# Shaping a minibinder for the SMC4 hinge

The target comes from the hinge domain of mouse structural maintenance of chromosomes protein 4 (SMC4), a core subunit of condensin.

Target sequence: PGIYGRLGDLGAIDEKYDIAISSCCHALDYIVVDSIDTAQECVNFLKKHNIGIATFIGLDKMTVWAKKMSKIQTPENTPRLFDLVKVKNEEIRQAFYFALRDTLVANNLDQATRV

Starting binder, 74 residues: MPFNFDFNKDNLRKFLQEYRDKPSDEPYEKGLMALLVLALAAGMTEEFEEVYDILKKSKNPEIRAEAERFRKQL

Computed backbone of the complex, before any changes:
């Protein structure tokens, strides 16, 4: 109830980008939950029982990104990683924007240097 | 893509044994669900099954349904 899963498991991206997105976005390992209250409960539980360490994302805090998620102009046909991720649910898409922001995909080294 | 979560196995097993001995507390179910998801993400199948065995017996049908949903992702 209120725990959706690992962020990286809640979206899909073309296989050729898997290594790039994993290498630059550690937030893909975060656990997505319905609210910051749920996140705090989970953190407190793990801490109380000394079980382990994990980071949780509350979807209720992600609505602030809705405007910034809008399509942006990108130089030299360098799409945002965020725009390449496919999700079923807009709330989950907001969590991906939190994780990826406006990170761009370059087609070659020279292009990456200029962007 | 490796998920990096570091369980303290001794403490996890101690908690699960204690819960098995006294399996009535609702506040633990959200925490147990978090453990299920973390074990799934980390590929820790043995620990996943131990937590799943607890959650599949929950009196809350929503908890049972969610646990089953995650098990299908194995």
């Amino acid at each position: 109830p209120g725990i959706y899963g690992r962020l990286g498991d809640l979206g899909a991206i073309d296989e050729k980008y898997d290594i790039a997105i994993s290498s630059c976005c550690h937030a893909l390992d975060y656990i997505v939950v319905d609210s910051i209250d749920t996140a705090q409960e989970c953190v407190n539980f793990l801490k109380k029982h000394n079980i382990g360490i994990a980071t949780f994302i509350g979807l209720d805090k992600m609505t602030v990104w809705a405007k910034k998620m809008s399509k942006i102009q990108t130089p030299e046909n360098t799409p945002r990683l965020f725009d390449l991720v496919k999700v079923k649910n807009e709330e989950i898409r907001q969590a991906f924007y939190f994780a990826l922001r406006d990170t761009l995909v370059a087609n070659n080294l020279d292009q990456a240097t200029r962007v | 893509m490796p998920f990096n979560f570091d369980f303290n196995k001794d403490n996890l097993r101690k908690f699960l044994q204690e819960y098995r001995d006294k399996p009535s507390d609702e506040p633990y179910e959200k925490g147990l669900m978090a453990l299920l998801v973390l074990a799934l993400a980390a590929g820790m199948t043995e620990e996943f099954e131990e937590v799943y065995d607890i959650l599949k017996k929950s009196k809350n049908p929503e908890i049972r349904a969610e646990a089953e949903r995650f098990r299908k992702q194995l």

The site combines helix, strand and loop. It offers the target's nonpolar Ile31, Phe45, Leu46, Ile51 and Ala54, its charged Arg6 and Glu41, and the backbone following its Pro1. All structures here are computed, and every verdict on binding comes from a prediction rather than a measurement.

## 1. Ile63 to Val

Problem: Binder Ile63, in helix 4, rests against target Pro1. What does shortening it to Val do?

Solution: Predicted affinity rises slightly, and this mutant becomes the current lead. Val touches the same proline, so the contacts do not explain the gain.

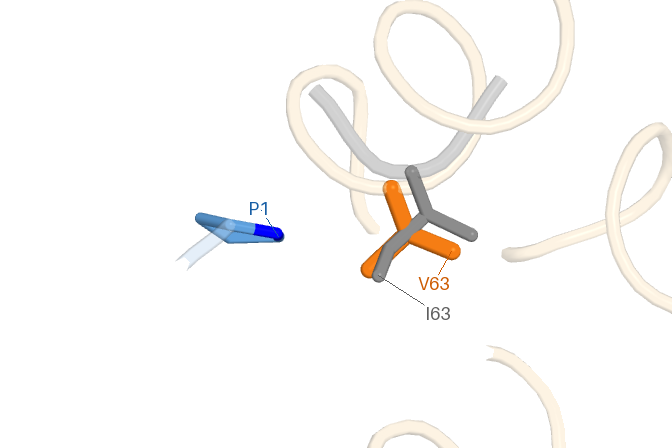
Ile63 to Val, with the old side chain gray, the new one orange and target Pro1 blue. Only one of the repeated predictions is pictured each time, with dashes for its possible hydrogen bonds; only those that persist from model to model count as bonds in the text.

## 2. Tyr28 to Asp

Problem: Binder Tyr28, in a loop, lies against target Phe45 and His49. How does a small, acidic Asp compare?

Solution: The prediction is about level, so Tyr stays. Asp keeps target Phe45 but loses His49, suggesting that the ring's extra reach adds little.

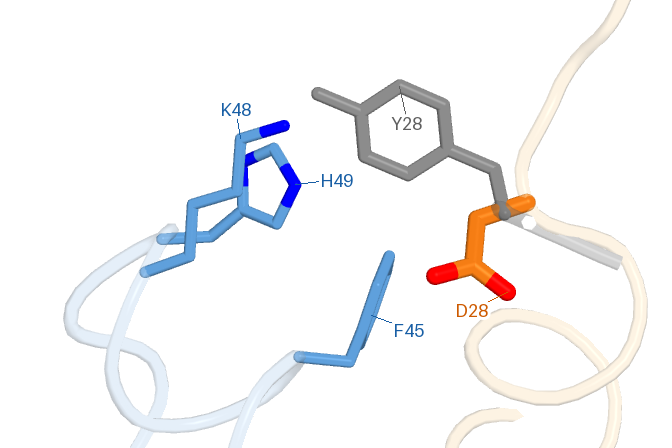
Tyr28 to Asp, with target Phe45, Lys48 and His49.

## 3. Leu38 to Met

Problem: Binder Leu38, in helix 2, nestles among target Ile31, Leu46 and Ala54. What happens with the more flexible Met?

Solution: Predicted affinity hardly moves, and Leu remains. Met meets the same residues, so either nonpolar chain seems to suit this patch.

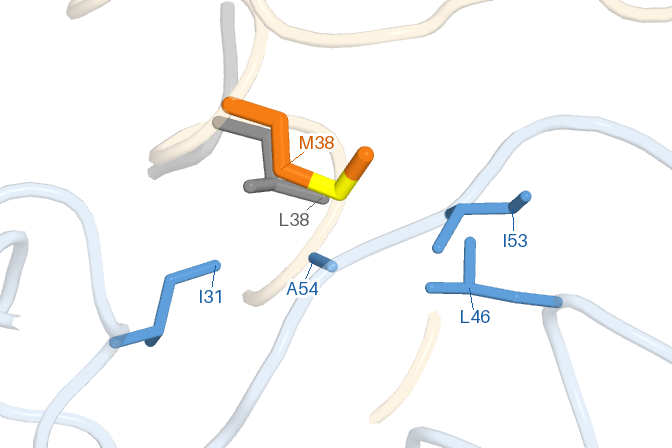
Leu38 to Met, with target Ile31, Leu46, Ile53 and Ala54.

## 4. Phe7 to Ile

Problem: Binder Phe7, in helix 1, leans on target Ile51. What follows when Ile replaces it?

Solution: The mutant roughly ties in the prediction and is set aside. Ile only grazes target Ile51 and Gly52, but new hydrogen bonds from binder Asn4 to target His26 and Asp29 may compensate.

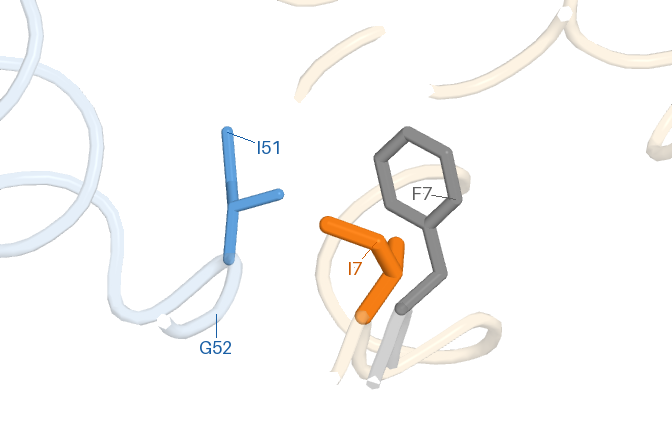
Phe7 to Ile, with target Ile51 and Gly52.

## 5. Leu12 to Ala and Ala41 to His

Problem: Binder Leu12, in helix 1, touches target Ile51, while binder Ala41, in helix 2, touches target Arg6. What if the first shrinks to Ala and the second grows to His?

Solution: The pair comes out slightly ahead in the prediction, and both substitutions enter the current lead. Binder Ala12 scarcely reaches target Ile51, while the histidine lies against target Arg6. Binder Asp6 and Glu66 gain hydrogen bonds to the target backbone. This mutant alone cannot apportion the credit.

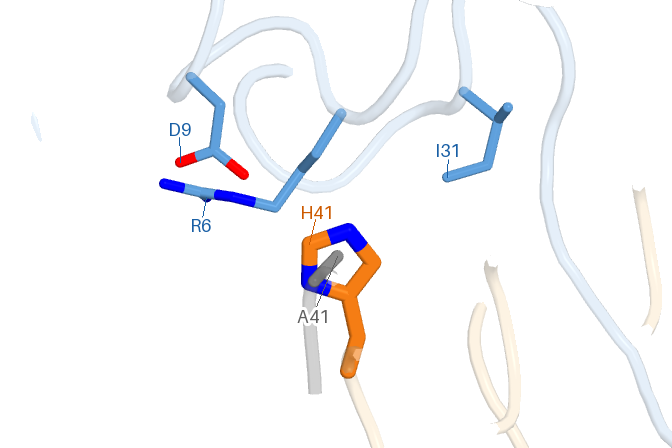
Ala41 to His, with target Arg6, Asp9 and Ile31.

## 6. Glu66 to Gln

Problem: Binder Glu66, in helix 4, touches target Pro1 and hydrogen-bonds to the backbone of target Gly2 and Ile3. How does neutral Gln fare?

Solution: Predicted affinity holds steady, and Glu is retained. Gln keeps these contacts except the bond to target Gly2, so the charge appears dispensable.

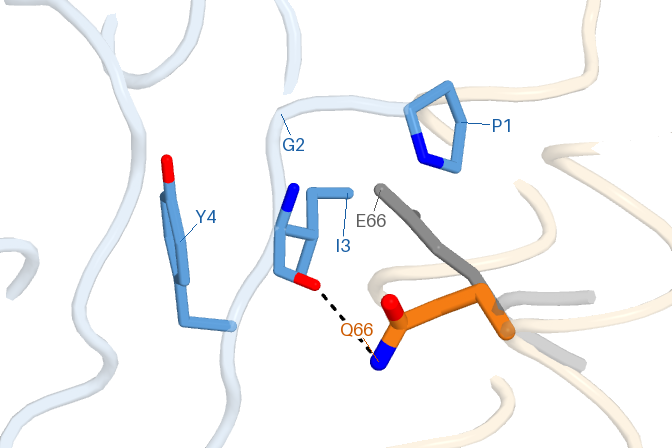
Glu66 to Gln, with target Pro1, Gly2, Ile3 and Tyr4.

## 7. Arg69 to Tyr

Problem: Binder Arg69, in helix 4, lies against target Tyr4 and hydrogen-bonds to the backbone there and at target Ile3. What does Tyr change?

Solution: Very little in predicted affinity, so the current lead stands. The new ring loses both bonds and only brushes target Tyr4 and Leu10. Those bonds may be worth little because water can replace them.

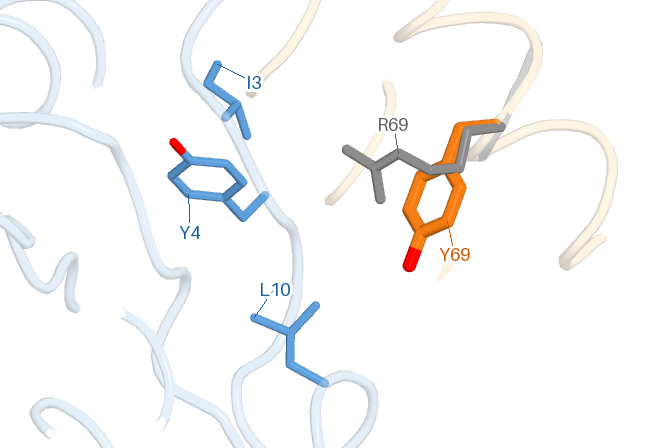
Arg69 to Tyr, with target Ile3, Tyr4 and Leu10.

## 8. Asn11 to Phe

Problem: Binder Asn11, in helix 1, touches target Asn50 and hydrogen-bonds to its backbone. What is the effect of Phe?

Solution: Predicted affinity falls, and Asn stays. Phe still touches target Asn50 but cannot form the bond, and a nonpolar ring probably suits this polar neighbour poorly.

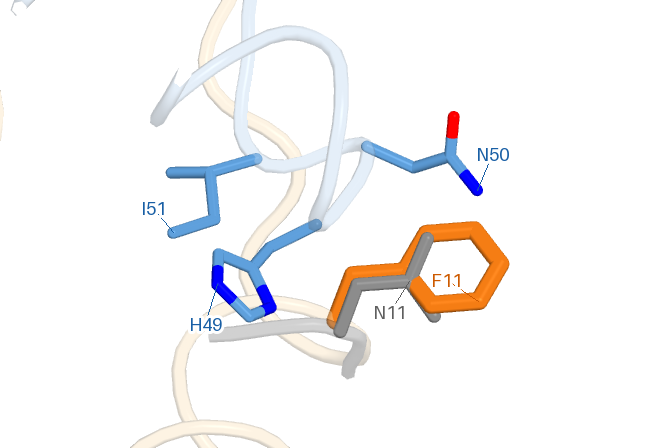
Asn11 to Phe, with target His49, Asn50 and Ile51.

## 9. Val37 to Met

Problem: Binder Val37, in helix 2, sits against target Ile31. How does the longer Met compare?

Solution: It comes out behind in the prediction and is dropped. Met adds a contact with target Gly5, but binder Met33 loses target Ile3, and binder Glu66 loses its bond to target Gly2. The extra length may unsettle the surrounding fit.

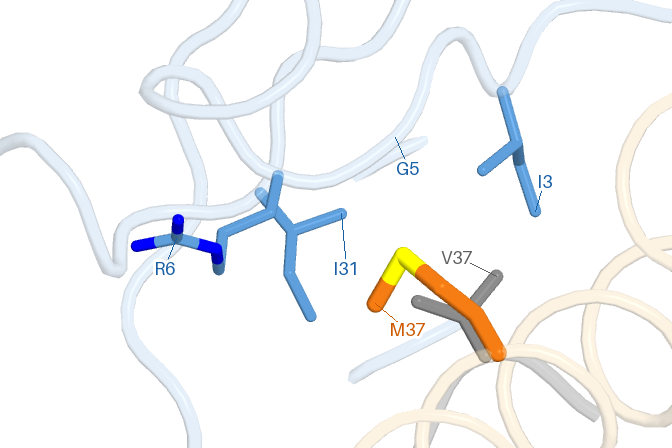
Val37 to Met, with target Ile3, Gly5, Arg6 and Ile31.

## 10. His41 to Ala

Problem: Binder His41 rests on target Arg6. What happens if it returns to Ala while binder Ala12 remains?

Solution: Predicted affinity falls, so His is kept. Ala hardly reaches target Arg6, suggesting that the ring supplies useful contact. This isolates position 41 and points to His as the helpful half of the earlier pair.

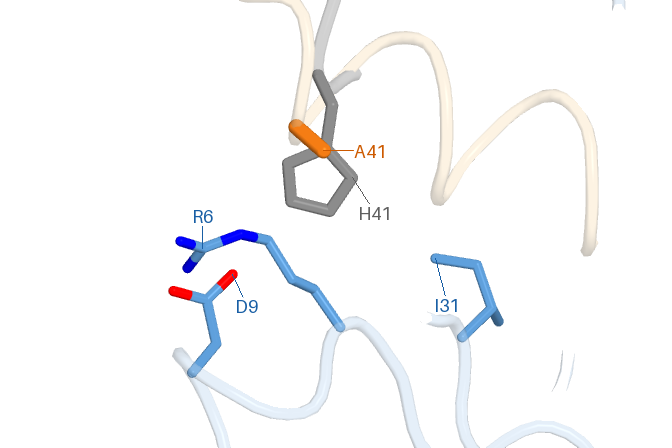
His41 to Ala, with target Arg6, Asp9 and Ile31.

## 11. Met1 to Leu

Problem: Binder Met1, at the tip of the opening loop, just grazes target His26. Does Leu make a difference?

Solution: The mutant comes out behind in the prediction, and Met stays. Leu settles against target Ser22 instead, but the contacts offer no clear reason for the loss.

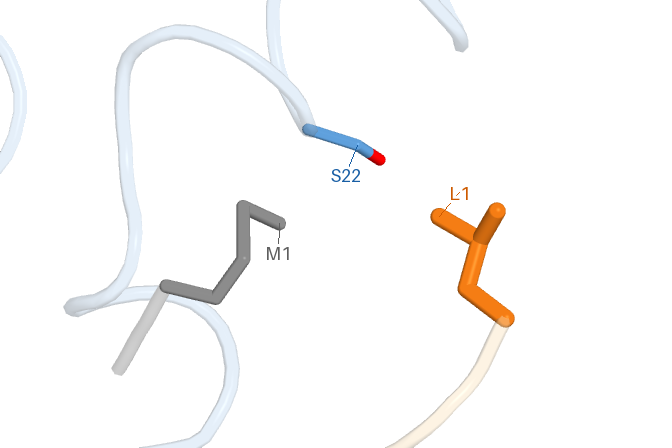
Met1 to Leu near target Ser22, with the old binder overlaid on the new pose.

## 12. Tyr28 to Val

Problem: In the current lead, binder Tyr28 touches only target Phe45. What does Val do here?

Solution: Predicted affinity is essentially unchanged, and Val is not adopted. It makes no lasting target contact, which again suggests that the ring contributes little.

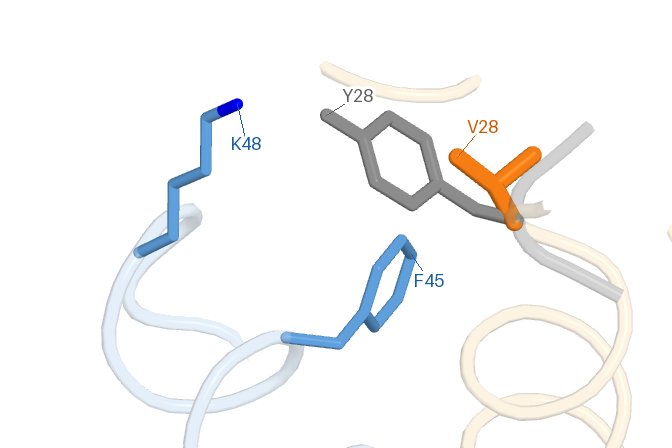
Tyr28 to Val, with target Phe45 and Lys48.

## 13. Tyr28 to Asp

Problem: Binder Tyr28 still lies against target Phe45. How does Asp fare now that the binder carries Ala12 and His41?

Solution: Predicted affinity rises slightly, and Asp joins the current lead. It keeps the contact but sits near the like charge of target Glu41, while binder Glu66 gains contact with target Ile3. The cause is unclear, and the earlier tie suggests a marginal or context-dependent effect.

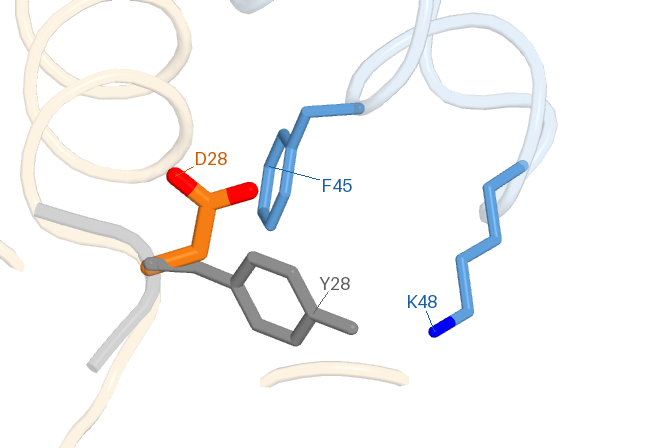
Tyr28 to Asp, with target Phe45 and Lys48.

## 14. Asn8 to Phe

Problem: Binder Asn8, in helix 1, touches target Ile51, and their backbones share a hydrogen bond. What is the effect of Phe?

Solution: This mutant comes out ahead in the prediction and becomes the current lead. Phe lies against target Ile51 without the bond. Binder Asn11 shifts from target Asn50 to Ile51, and binder Leu32 meets target Phe45. Better burial of nonpolar surface probably outweighs the hydrogen bonds lost here and nearby.

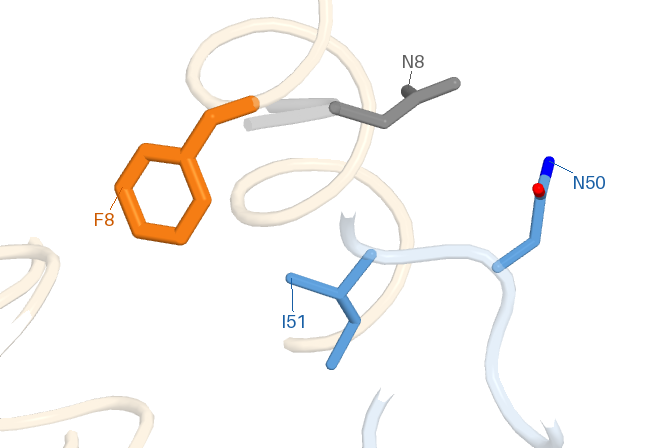
Asn8 to Phe, with target Asn50 and Ile51.

## 15. Leu38 to Met

Problem: Binder Leu38 contacts target Ile31, Leu46 and Ala54. How does Met compare in this newer background?

Solution: Once again the prediction is about even, and Leu remains. Met loses target Ile31 but keeps the other partners, apparently covering enough of the patch.

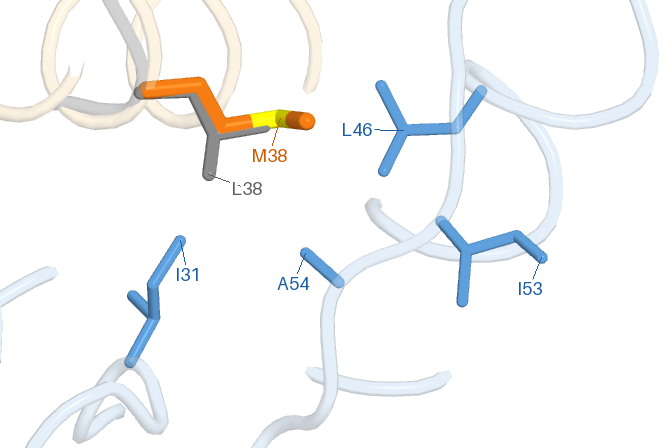
Leu38 to Met, with target Ile31, Leu46, Ile53 and Ala54.

## 16. Phe15 to His and Asn60 to Trp

Problem: Binder Phe15, in helix 1, sits among target Phe45, His49 and Ile51, while binder Asn60, in a loop, skims target Pro1. What if they become His and Trp, respectively?

Solution: Predicted affinity falls sharply, and neither substitution is kept. His retains its neighbours and hydrogen-bonds to target His49, Trp finds no steady partner, and binder Glu66 loses its bonds to the target backbone. A polar ring in a largely nonpolar patch may be costly, but either substitution could be responsible.

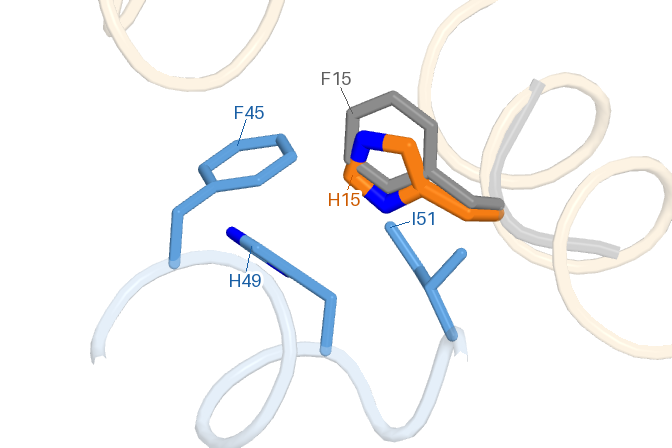
Phe15 to His, with target Phe45, His49 and Ile51.

## 17. Tyr19 to Glu

Problem: Binder Tyr19, in helix 1, has no consistent target contact. Does changing it to Glu matter?

Solution: The mutant comes out slightly behind in the prediction, so Tyr stays. Glu also lacks a steady target partner, so any effect is probably indirect, perhaps through the binder's fold or charge.

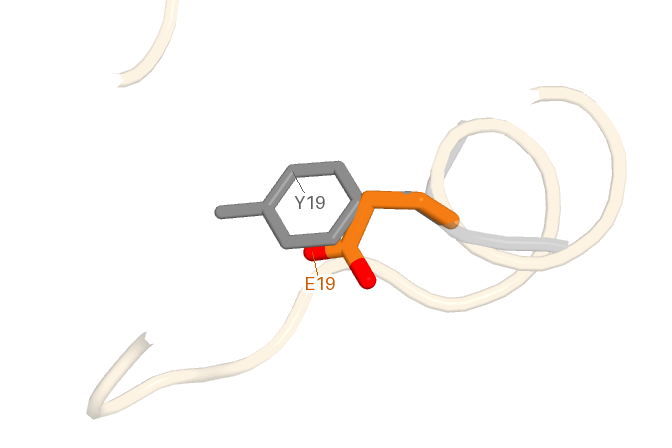
Tyr19 to Glu, with no target residue near enough to be drawn.

## The resulting design

The best design is mutant 14, which carries Asn8 to Phe, Leu12 to Ala, Tyr28 to Asp, Ala41 to His and Ile63 to Val. It comes out far ahead of the start in the prediction, although confidence in its modelled interface is moderate.

Final sequence: MPFNFDFFKDNARKFLQEYRDKPSDEPDEKGLMALLVLALHAGMTEEFEEVYDILKKSKNPEVRAEAERFRKQL

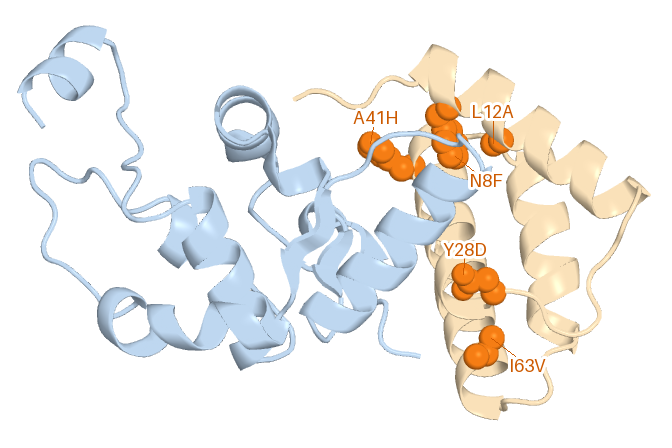
The whole final complex, with the target pale blue, the binder pale orange and side chains that differ from the start as orange spheres.

## What does this target want?

The predictions favor nonpolar contact from two binder helices. In helix 1, Phe7, Phe8 and Phe15 gather around target Ile51, with Ile tolerated at position 7. In helix 2, they favor compact Val37 against target Ile31, Leu or Met at 38 against target Leu46 and Ala54, and His over Ala at 41 beside target Arg6. Binder Ala34 meets target Cys42 and Phe56, and binder Lys30 forms a salt bridge with target Glu41, though neither position is varied.

Binder helix 4 hydrogen-bonds to the target backbone but tolerates the substitutions tried at 66 and 69. Binder position 28 needs no ring, and Val has a slight edge at 63.

The predictions disfavor Phe at binder position 11, Met at 37, Leu at 1, His15 combined with Trp60 and, mildly, Glu at 19. Placement seems to matter most: the same Asn to Phe substitution raises predicted affinity beside the target's nonpolar Ile51 and lowers it beside its polar Asn50.